The target is the prevent-host-death protein, the antitoxin of a toxin-antitoxin system from Actinomycetes.

Target sequence: MATVRHFDTFTSARNNFRGVLDAARKGVVTTVTRDKERFVVVSADALREQLRRLLPSQAVVVSEGGGWAAFIPGVPVHGDADSFDDAIGDLIDALRDYADDWNDRLHSAPNHGQHHSLVELVELSDDEQLREWLVGRTDAVTDTAGALART

Starting minibinder: SEKSRALSKGLLILFQDQVGDDEEYTFNLFKRAKKIEFTDDPKEIDKILQDIIDYIKENGIELDDEKIQNALKALKPIEAKGVEEFLKRYR

Backbone model:
Amino acid sequence: MATVRHFDTFTSARNNFRGVLDAARKGVVTTVTRDKERFVVVSADALREQLRRLLPSQAVVVSEGGGWAAFIPGVPVHGDADSFDDAIGDLIDALRDYADDWNDRLHSAPNHGQHHSLVELVELSDDEQLREWLVGRTDAVTDTAGALART
Amino acid sequence: SEKSRALSKGLLILFQDQVGDDEEYTFNLFKRAKKIEFTDDPKEIDKILQDIIDYIKENGIELDDEKIQNALKALKPIEAKGVEEFLKRYR
């Protein structure tokens, strides 16, 4: 029996929701129409991977004054700590705070509306996934990052 | 403290709006503003704010009033208050 991929009502999607999730896991796009609006159900992991590939972090990491600094040009976030790993952790905390502010207020402010995809990536990622996004694979990234190195 | 973090964050948003297209200015302003997060000592905060002002003036950076107003409108009240106090010192 073919998997139903399009639902015209909330109730029909709800009654078939296991199938909706199973299709999304396989990468099959499932659409739901409610009140003339169309919604899609996709795997969070698949969406995160697409966002990660489309949005290189362009993080800049600097060793300075016996400590480490990290920031992302174009986004008002900055990490600062005595070690590289702690500086990246501090930057991740700043990214999560920015995503919260964006969802609350900044999405409609001048110069911030363009960050919708970044905020989605941050929300879909755990801390290890964000670290990999910022600096590459953790087993491939060591304390070799120098001043003003882009990742 | 909440006050120190709010001031730091407000300044980051202000400076991103002002010079976000310049990586060197962004880096130098952000690293200075970020230091505010790590202290509650008013004397240390005053030194950091003065260092920021000195950097802005030495590099001929002019803060655009329209961008200042847009940033203040986007900030939480505690953040905006901190940025307004910074701007009072800057003038």
């Amino acid at each position: 029996m073919a998997t139903v991929r399009h639902f015209d009502t909330f109730t029909s999607a709800r009654n078939n929701f296991r199938g909706v999730l199973d299709a999304a896991r396989k990468g099959v796009v499932t659409t739901v129409t409610r009140d003339k609006e169309r919604f899609v159900v996709v795997s969070a992991d698949a969406l995160r991977e697409q966002l990660r590939r489309l949005l290189p972090s362009q993080a800049v990491v600097v060793s300075e004054g016996g400590g480490w600094a990290a920031f992302i040009p174009g986004v008002p976030v900055h990490g600062d700590a005595d070690s590289f790993d702690d500086a990246i952790g501090d930057l991740i905390d700043a990214l999560r705070d920015y995503a919260d502010d964006w969802n609350d207020r900044l999405h409609s402010a001048p110069n911030h509306g363009q960050h919708h995809s970044l905020v989605e990536l941050v929300e879909l990622s755990d801390d290890e996934q964000l670290r990999e996004w910022l600096v590459g694979r953790t087993d491939a990234v060591t304390d070799t990052a120098g001043a003003l190195a882009r990742t | 403290s909440e006050k120190s973090r709010a001031l730091s964050k407000g300044l980051l948003i202000l400076f991103q709006d002002q010079v976000g297209d310049d990586e060197e200015y962004t880096f130098n302003l952000f690293k200075r503003a970020k230091k505010i997060e790590f202290t509650d000592d008013p004397k240390e905060i005053d030194k950091i704010l003065q260092d920021i002002i000195d950097y802005i003036k030495e590099n001929g950076i002019e803060l655009d009033d329209e961008k200042i107003q847009n940033a203040l409108k986007a900030l939480k009240p505690i953040e905006a208050k901190g940025v307004e106090e910074f701007l009072k010192r800057y003038r």

Every structure and binding outcome described here is a computational prediction, not a measurement.

Q: The binder's Leu12, in helix 1, rests against the target's Pro76. What does Leu12Gln do?

A: Computed binding goes down sharply, so the starting design remains the baseline. Glutamine only grazes target residues 76 to 78, and binder Thr26 loses contact with target Phe71. A polar amide is probably a poor partner for the nonpolar proline ring.

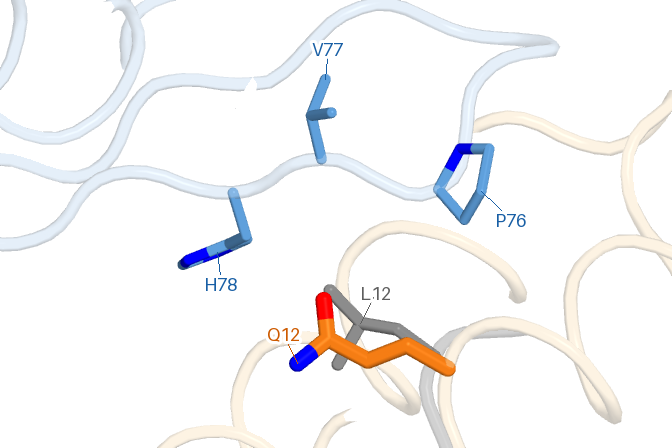
Leu12Gln, with the old side chain in gray, the new one in orange, and target Pro76, Val77 and His78 in blue. In every panel, a dashed line is a polar contact in that particular model; some don't hold up in repeat predictions, and the text doesn't count them.

Q: Suppose the same leucine on target Pro76 takes the change Leu12Ile, while Thr26Ser trims a helix 2 residue lying against target Phe71. What follows?

A: The modelled interface improves, and both changes enter the baseline. Ile12 keeps the proline contact, Ser26 hardly reaches the phenylalanine, and binder Lys9 now leans on target Asp97. Isoleucine may fit the proline better, but neither change is tested alone.

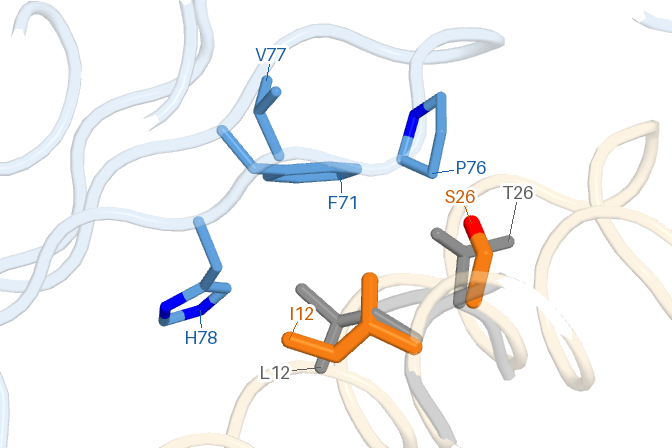
Leu12Ile and Thr26Ser beside target Phe71, Pro76, Val77 and His78.

Q: Binder Asp17 hydrogen-bonds to target His112, while binder Glu24 has no lasting target contact. How does Asp17Lys with Glu24Leu fare?

A: This variant is expected to be a much weaker binder and is dropped. Lys17 lies against the histidine without the hydrogen bond, and Leu24 still finds no steady partner. Losing that bond or reversing the charge may be responsible, though the leucine could also contribute.

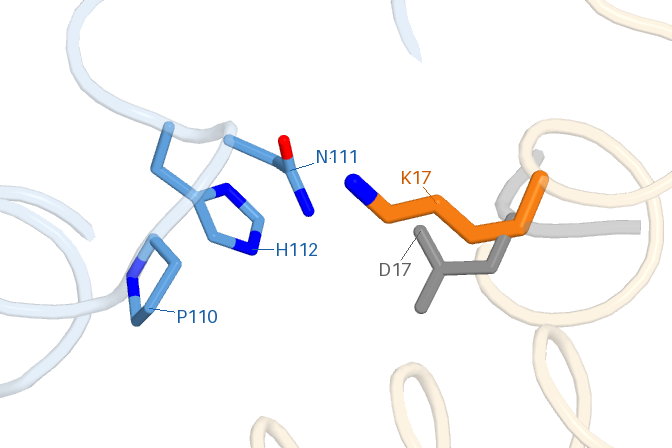
Asp17Lys near target Pro110, Asn111 and His112.

Q: In helix 2, binder Phe38 sits against target Asp80. Does adding a hydroxyl, through Phe38Tyr, matter?

A: Computed binding stays about level, and the baseline stands. The tyrosine exchanges that packing for a hydrogen bond to the backbone of target Asp80, perhaps an even trade.

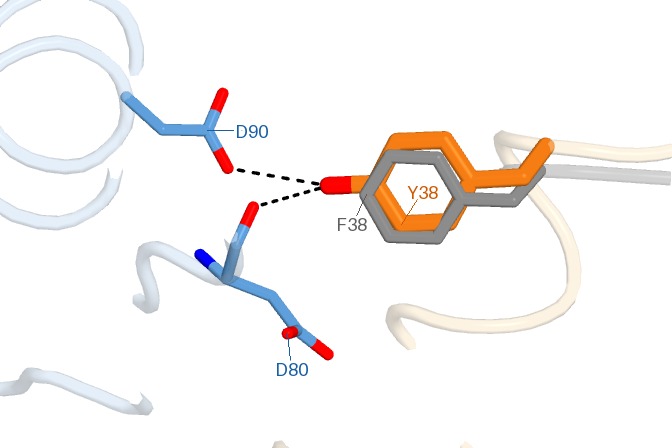
Phe38Tyr with target Asp80 and Asp90.

Q: Binder Phe27, in helix 2, covers Val62, Ala69, Phe71 and His78 on the target's strands. What if Phe27Val comes with Asp17Asn, which neutralizes the hydrogen-bond partner of target His112?

A: The modelled interface deteriorates badly, and neither change is kept. Val27 reaches only target Phe71, Asn17 loses the hydrogen bond, and binder Ile13 slips off target Pro76. Both helices seem to lose their hold, but the blame cannot be divided between the changes.

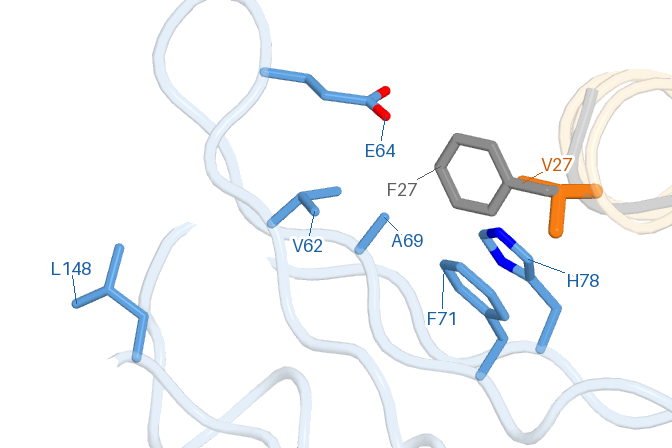
Phe27Val among target Val62, Glu64, Ala69, Phe71 and His78.

Q: Phe27Leu replaces that same ring over the target's strands, and Ala74Lys lengthens a helix 4 residue that just brushes target Arg105, Leu106 and Ala109. What is the result?

A: By the model, this variant is far less likely to bind, so it is set aside. It cannot be placed reliably on the target, which leaves no contacts to explain the result. Repulsion between the lysine and target Arg105 is one possibility, and loss of the aromatic ring is another.

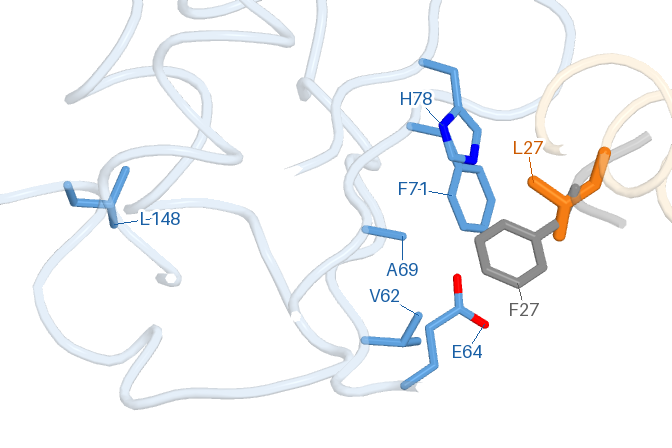
Phe27Leu with target Val62, Ala69, Phe71 and His78.

Q: Binder Ile13 joins its neighbor Ile12 against target Pro76. Does removing one carbon, with Ile13Val, make a difference?

A: The change is predicted to be very damaging, and isoleucine stays. Valine loses the proline and only skims target His112. Since nothing else is changed, the likely lesson is that this position needs isoleucine's reach.

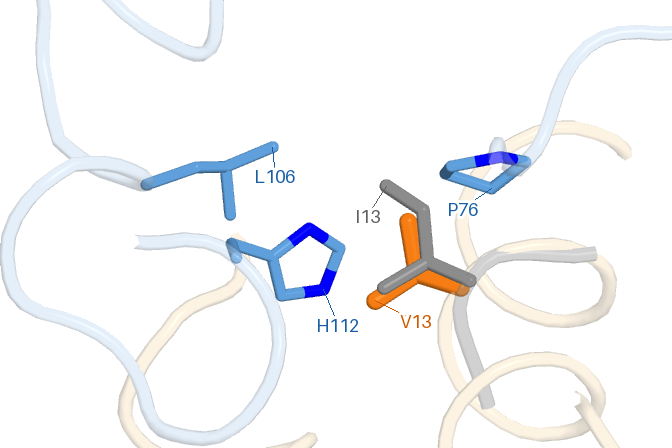
Ile13Val near target Pro76, Leu106 and His112.

Q: What about the same trim next door, Ile12Val, also on target Pro76, paired with Asp17Leu at the hydrogen bond to target His112?

A: Computed binding falls steeply, leaving the baseline as it is. Val12 still touches the proline, while Leu17 lies on target Pro110 and Asn111, with a backbone hydrogen bond to the latter. The histidine bond is gone, as in the other variants replacing Asp17. That suggests it matters in this baseline, although each of those variants carries a second change.

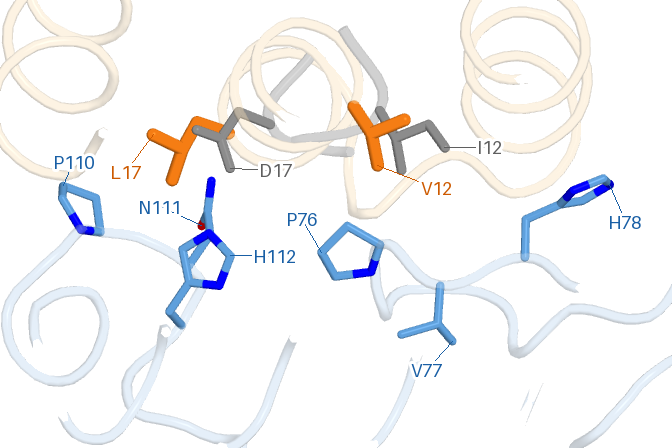
Ile12Val and Asp17Leu with target Pro76, Pro110, Asn111 and His112.

Q: Binder Phe30, in helix 2, contacts target Pro76 and His78. How does Phe30Met compare?

A: It is expected to be a stronger binder and becomes the baseline. Met30 rests on target His78, and binder Lys34 gains contact with target Gly79. A slim, flexible side chain may let the helix settle against the strand better than a rigid ring does.

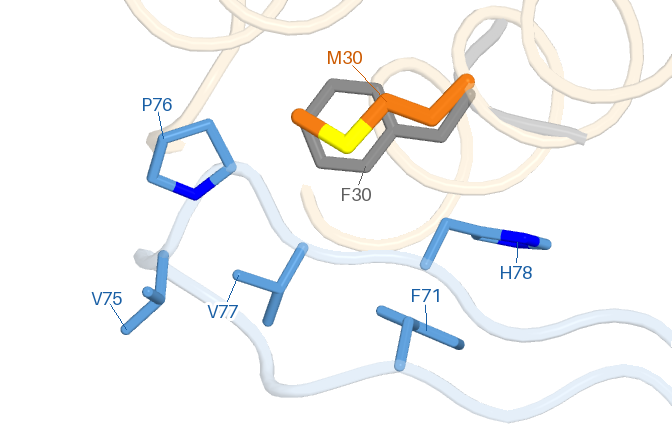
Phe30Met beside target Phe71, Pro76 and His78.

Q: Binder Ile12 touches target Pro76, and binder Lys31 forms a salt bridge with target Glu64 while lying along target His78. What do Ile12Trp and Lys31Ile do together?

A: The pair is predicted to be severely damaging and is discarded. No dependable bound arrangement emerges, so any explanation is tentative. Tryptophan may be too bulky beside the proline, and isoleucine cannot form the salt bridge.

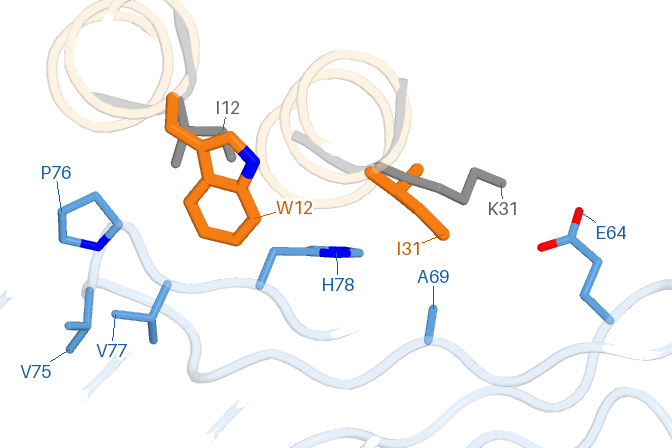
Ile12Trp and Lys31Ile laid onto the baseline's pose, with target Glu64, Pro76 and His78.

Q: In helix 1, binder Gln16 lies along the target loop of Gly74, Val75 and Pro76, hydrogen-bonding to the glycine's backbone. What happens with Gln16Ile?

A: The change is predicted to be tolerated, without a gain, and is not adopted. Isoleucine keeps target Val75 and Pro76 but gives up the glycine. Nonpolar contact may make up for the missing hydrogen bond.

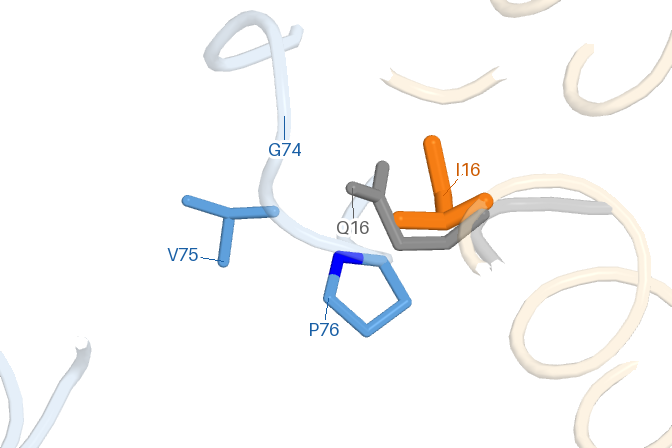
Gln16Ile against target Gly74, Val75 and Pro76.

Q: And if that glutamine, on the same target loop, takes the change Gln16Tyr?

A: Computed binding goes up, and Tyr16 joins the baseline. It keeps contact with all three loop residues and extends to target Asn111 and His112, hydrogen-bonding to the Asn111 backbone and to target His115. Binder Asp17 loses its bond to target His112. A long aromatic side chain with a polar tip can bridge two target loops, which probably outweighs that loss.

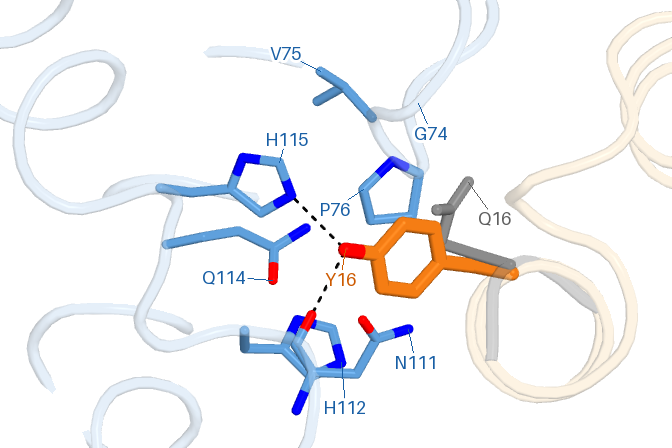
Gln16Tyr with target Gly74, Val75, Pro76, Asn111, His112 and His115.

Q: Binder Phe27 still covers the target's strands, and binder Lys76, in a loop, touches the like-charged target Arg105. How does Phe27Val with Lys76Ala turn out?

A: By the model, it is about as likely to bind as the baseline, which is retained. Val27 again reaches only target Phe71, and Ala76 scarcely meets the arginine. Binder Ile13 gains target Tyr98 and His112, and binder Asp17 regains its histidine bond. Relief of repulsion may offset the smaller side chain, or Tyr16 and Met30 may make the binder more forgiving. Either way, Phe27 is not indispensable here.

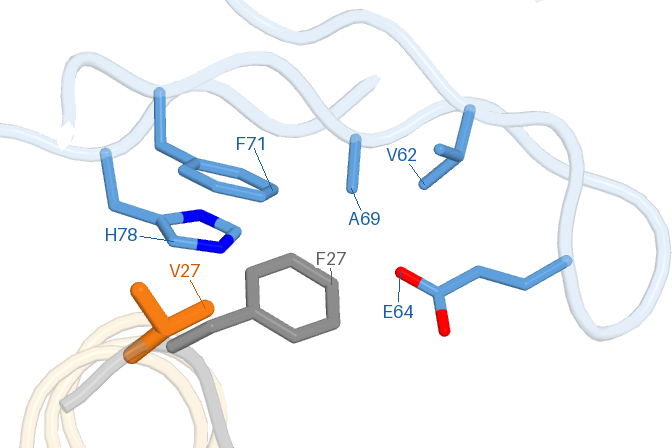
Phe27Val facing target Val62, Ala69, Phe71 and His78.

Q: Binder Lys31 pairs its charge with target Glu64 and also touches target His78. What does Lys31His bring?

A: The modelled interface is about as good as before, and lysine stays. His31 rests on the glutamate without a salt bridge, while binder Lys35 gains packing against target Asp80. The bridge to Glu64 therefore seems replaceable.

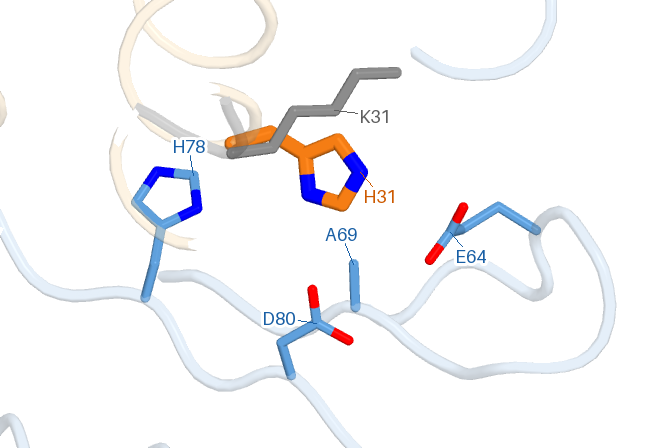
Lys31His near target Glu64, Ala69, His78 and Asp80.

Q: Binder Ala74 now makes a backbone hydrogen bond to target Arg105. What is the effect of Ala74Thr?

A: Computed binding hardly moves, so the baseline holds. Threonine keeps the bond and adds contact with target Ala109, and binder Asp17 bonds to target His112 again. These extra contacts bring no evident benefit.

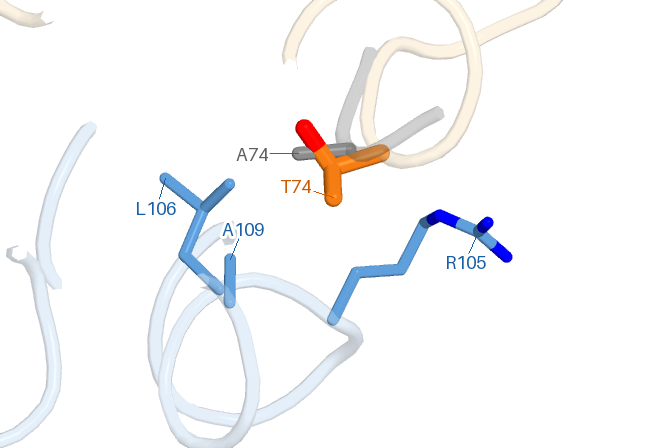
Ala74Thr beside target Arg105, Leu106 and Ala109.

Q: With binder Phe38 against target Asp80 and binder Ala74 bonded to target Arg105, what comes of Phe38Arg plus Ala74Ser?

A: The pair is predicted to be roughly neutral and is not carried forward. Arg38 forms salt bridges with target Asp80 and Asp90 and hydrogen-bonds to the Asp80 backbone, while Ser74 loses the bond to target Arg105. Gain and loss may cancel, or the salt bridges may add little in competition with water.

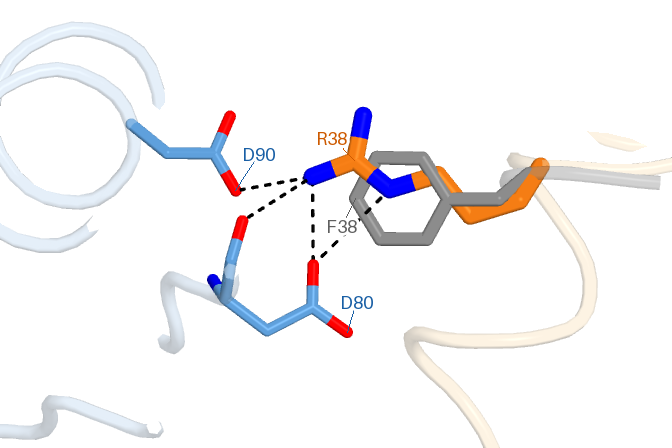
Phe38Arg with target Asp80 and Asp90.

The best design overall carries Leu12Ile, Gln16Tyr, Thr26Ser and Phe30Met. Its interface is modelled with confidence, and it is expected to be a much stronger binder than the starting design.

Final sequence: SEKSRALSKGLIILFYDQVGDDEEYSFNLMKRAKKIEFTDDPKEIDKILQDIIDYIKENGIELDDEKIQNALKALKPIEAKGVEEFLKRYR

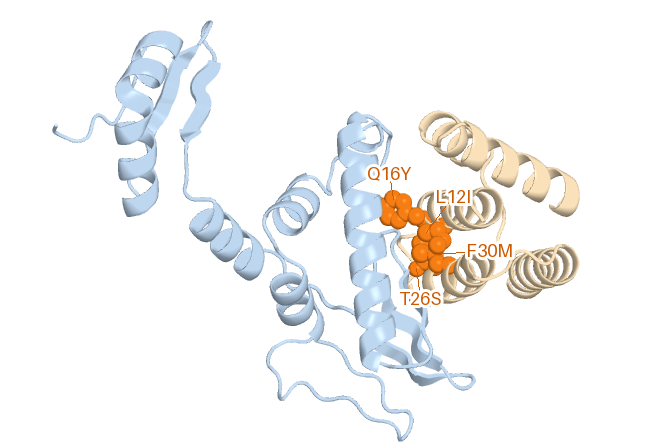
The final complex, with the target in pale blue, the binder in pale orange, and side chains that differ from the start as orange spheres.

Against this target, the predictions favor a helix 1 that meets target Pro76 with well-sized nonpolar side chains, isoleucine at both binder positions 12 and 13, and a tyrosine at 16 that spans from that loop to target Asn111 and His115. Aspartate is the safest choice at binder position 17, although its replacements are never tested alone and its hydrogen bond is absent from the best design.

On helix 2, they favor flexible methionine over phenylalanine at 30, against target His78. Binder Phe27 covers the target's strands broadly, though valine is tolerated in one combination. Around this core, binder Lys9 pairs with target Asp97 and Asp101, binder Glu23 with target Arg150, and binder Lys34 with target Asp90, but no variant tests these salt bridges. Binder positions 31, 38 and 74 accept some substitutions without predicted gain.

The clearest things to avoid, by these predictions, are a polar glutamine at binder position 12 and a shorter side chain at 13. Tryptophan or valine at 12, leucine at 24 or 27, isoleucine at 31 and lysine at 74 also call for caution, though each appears only within a pair predicted to be damaging.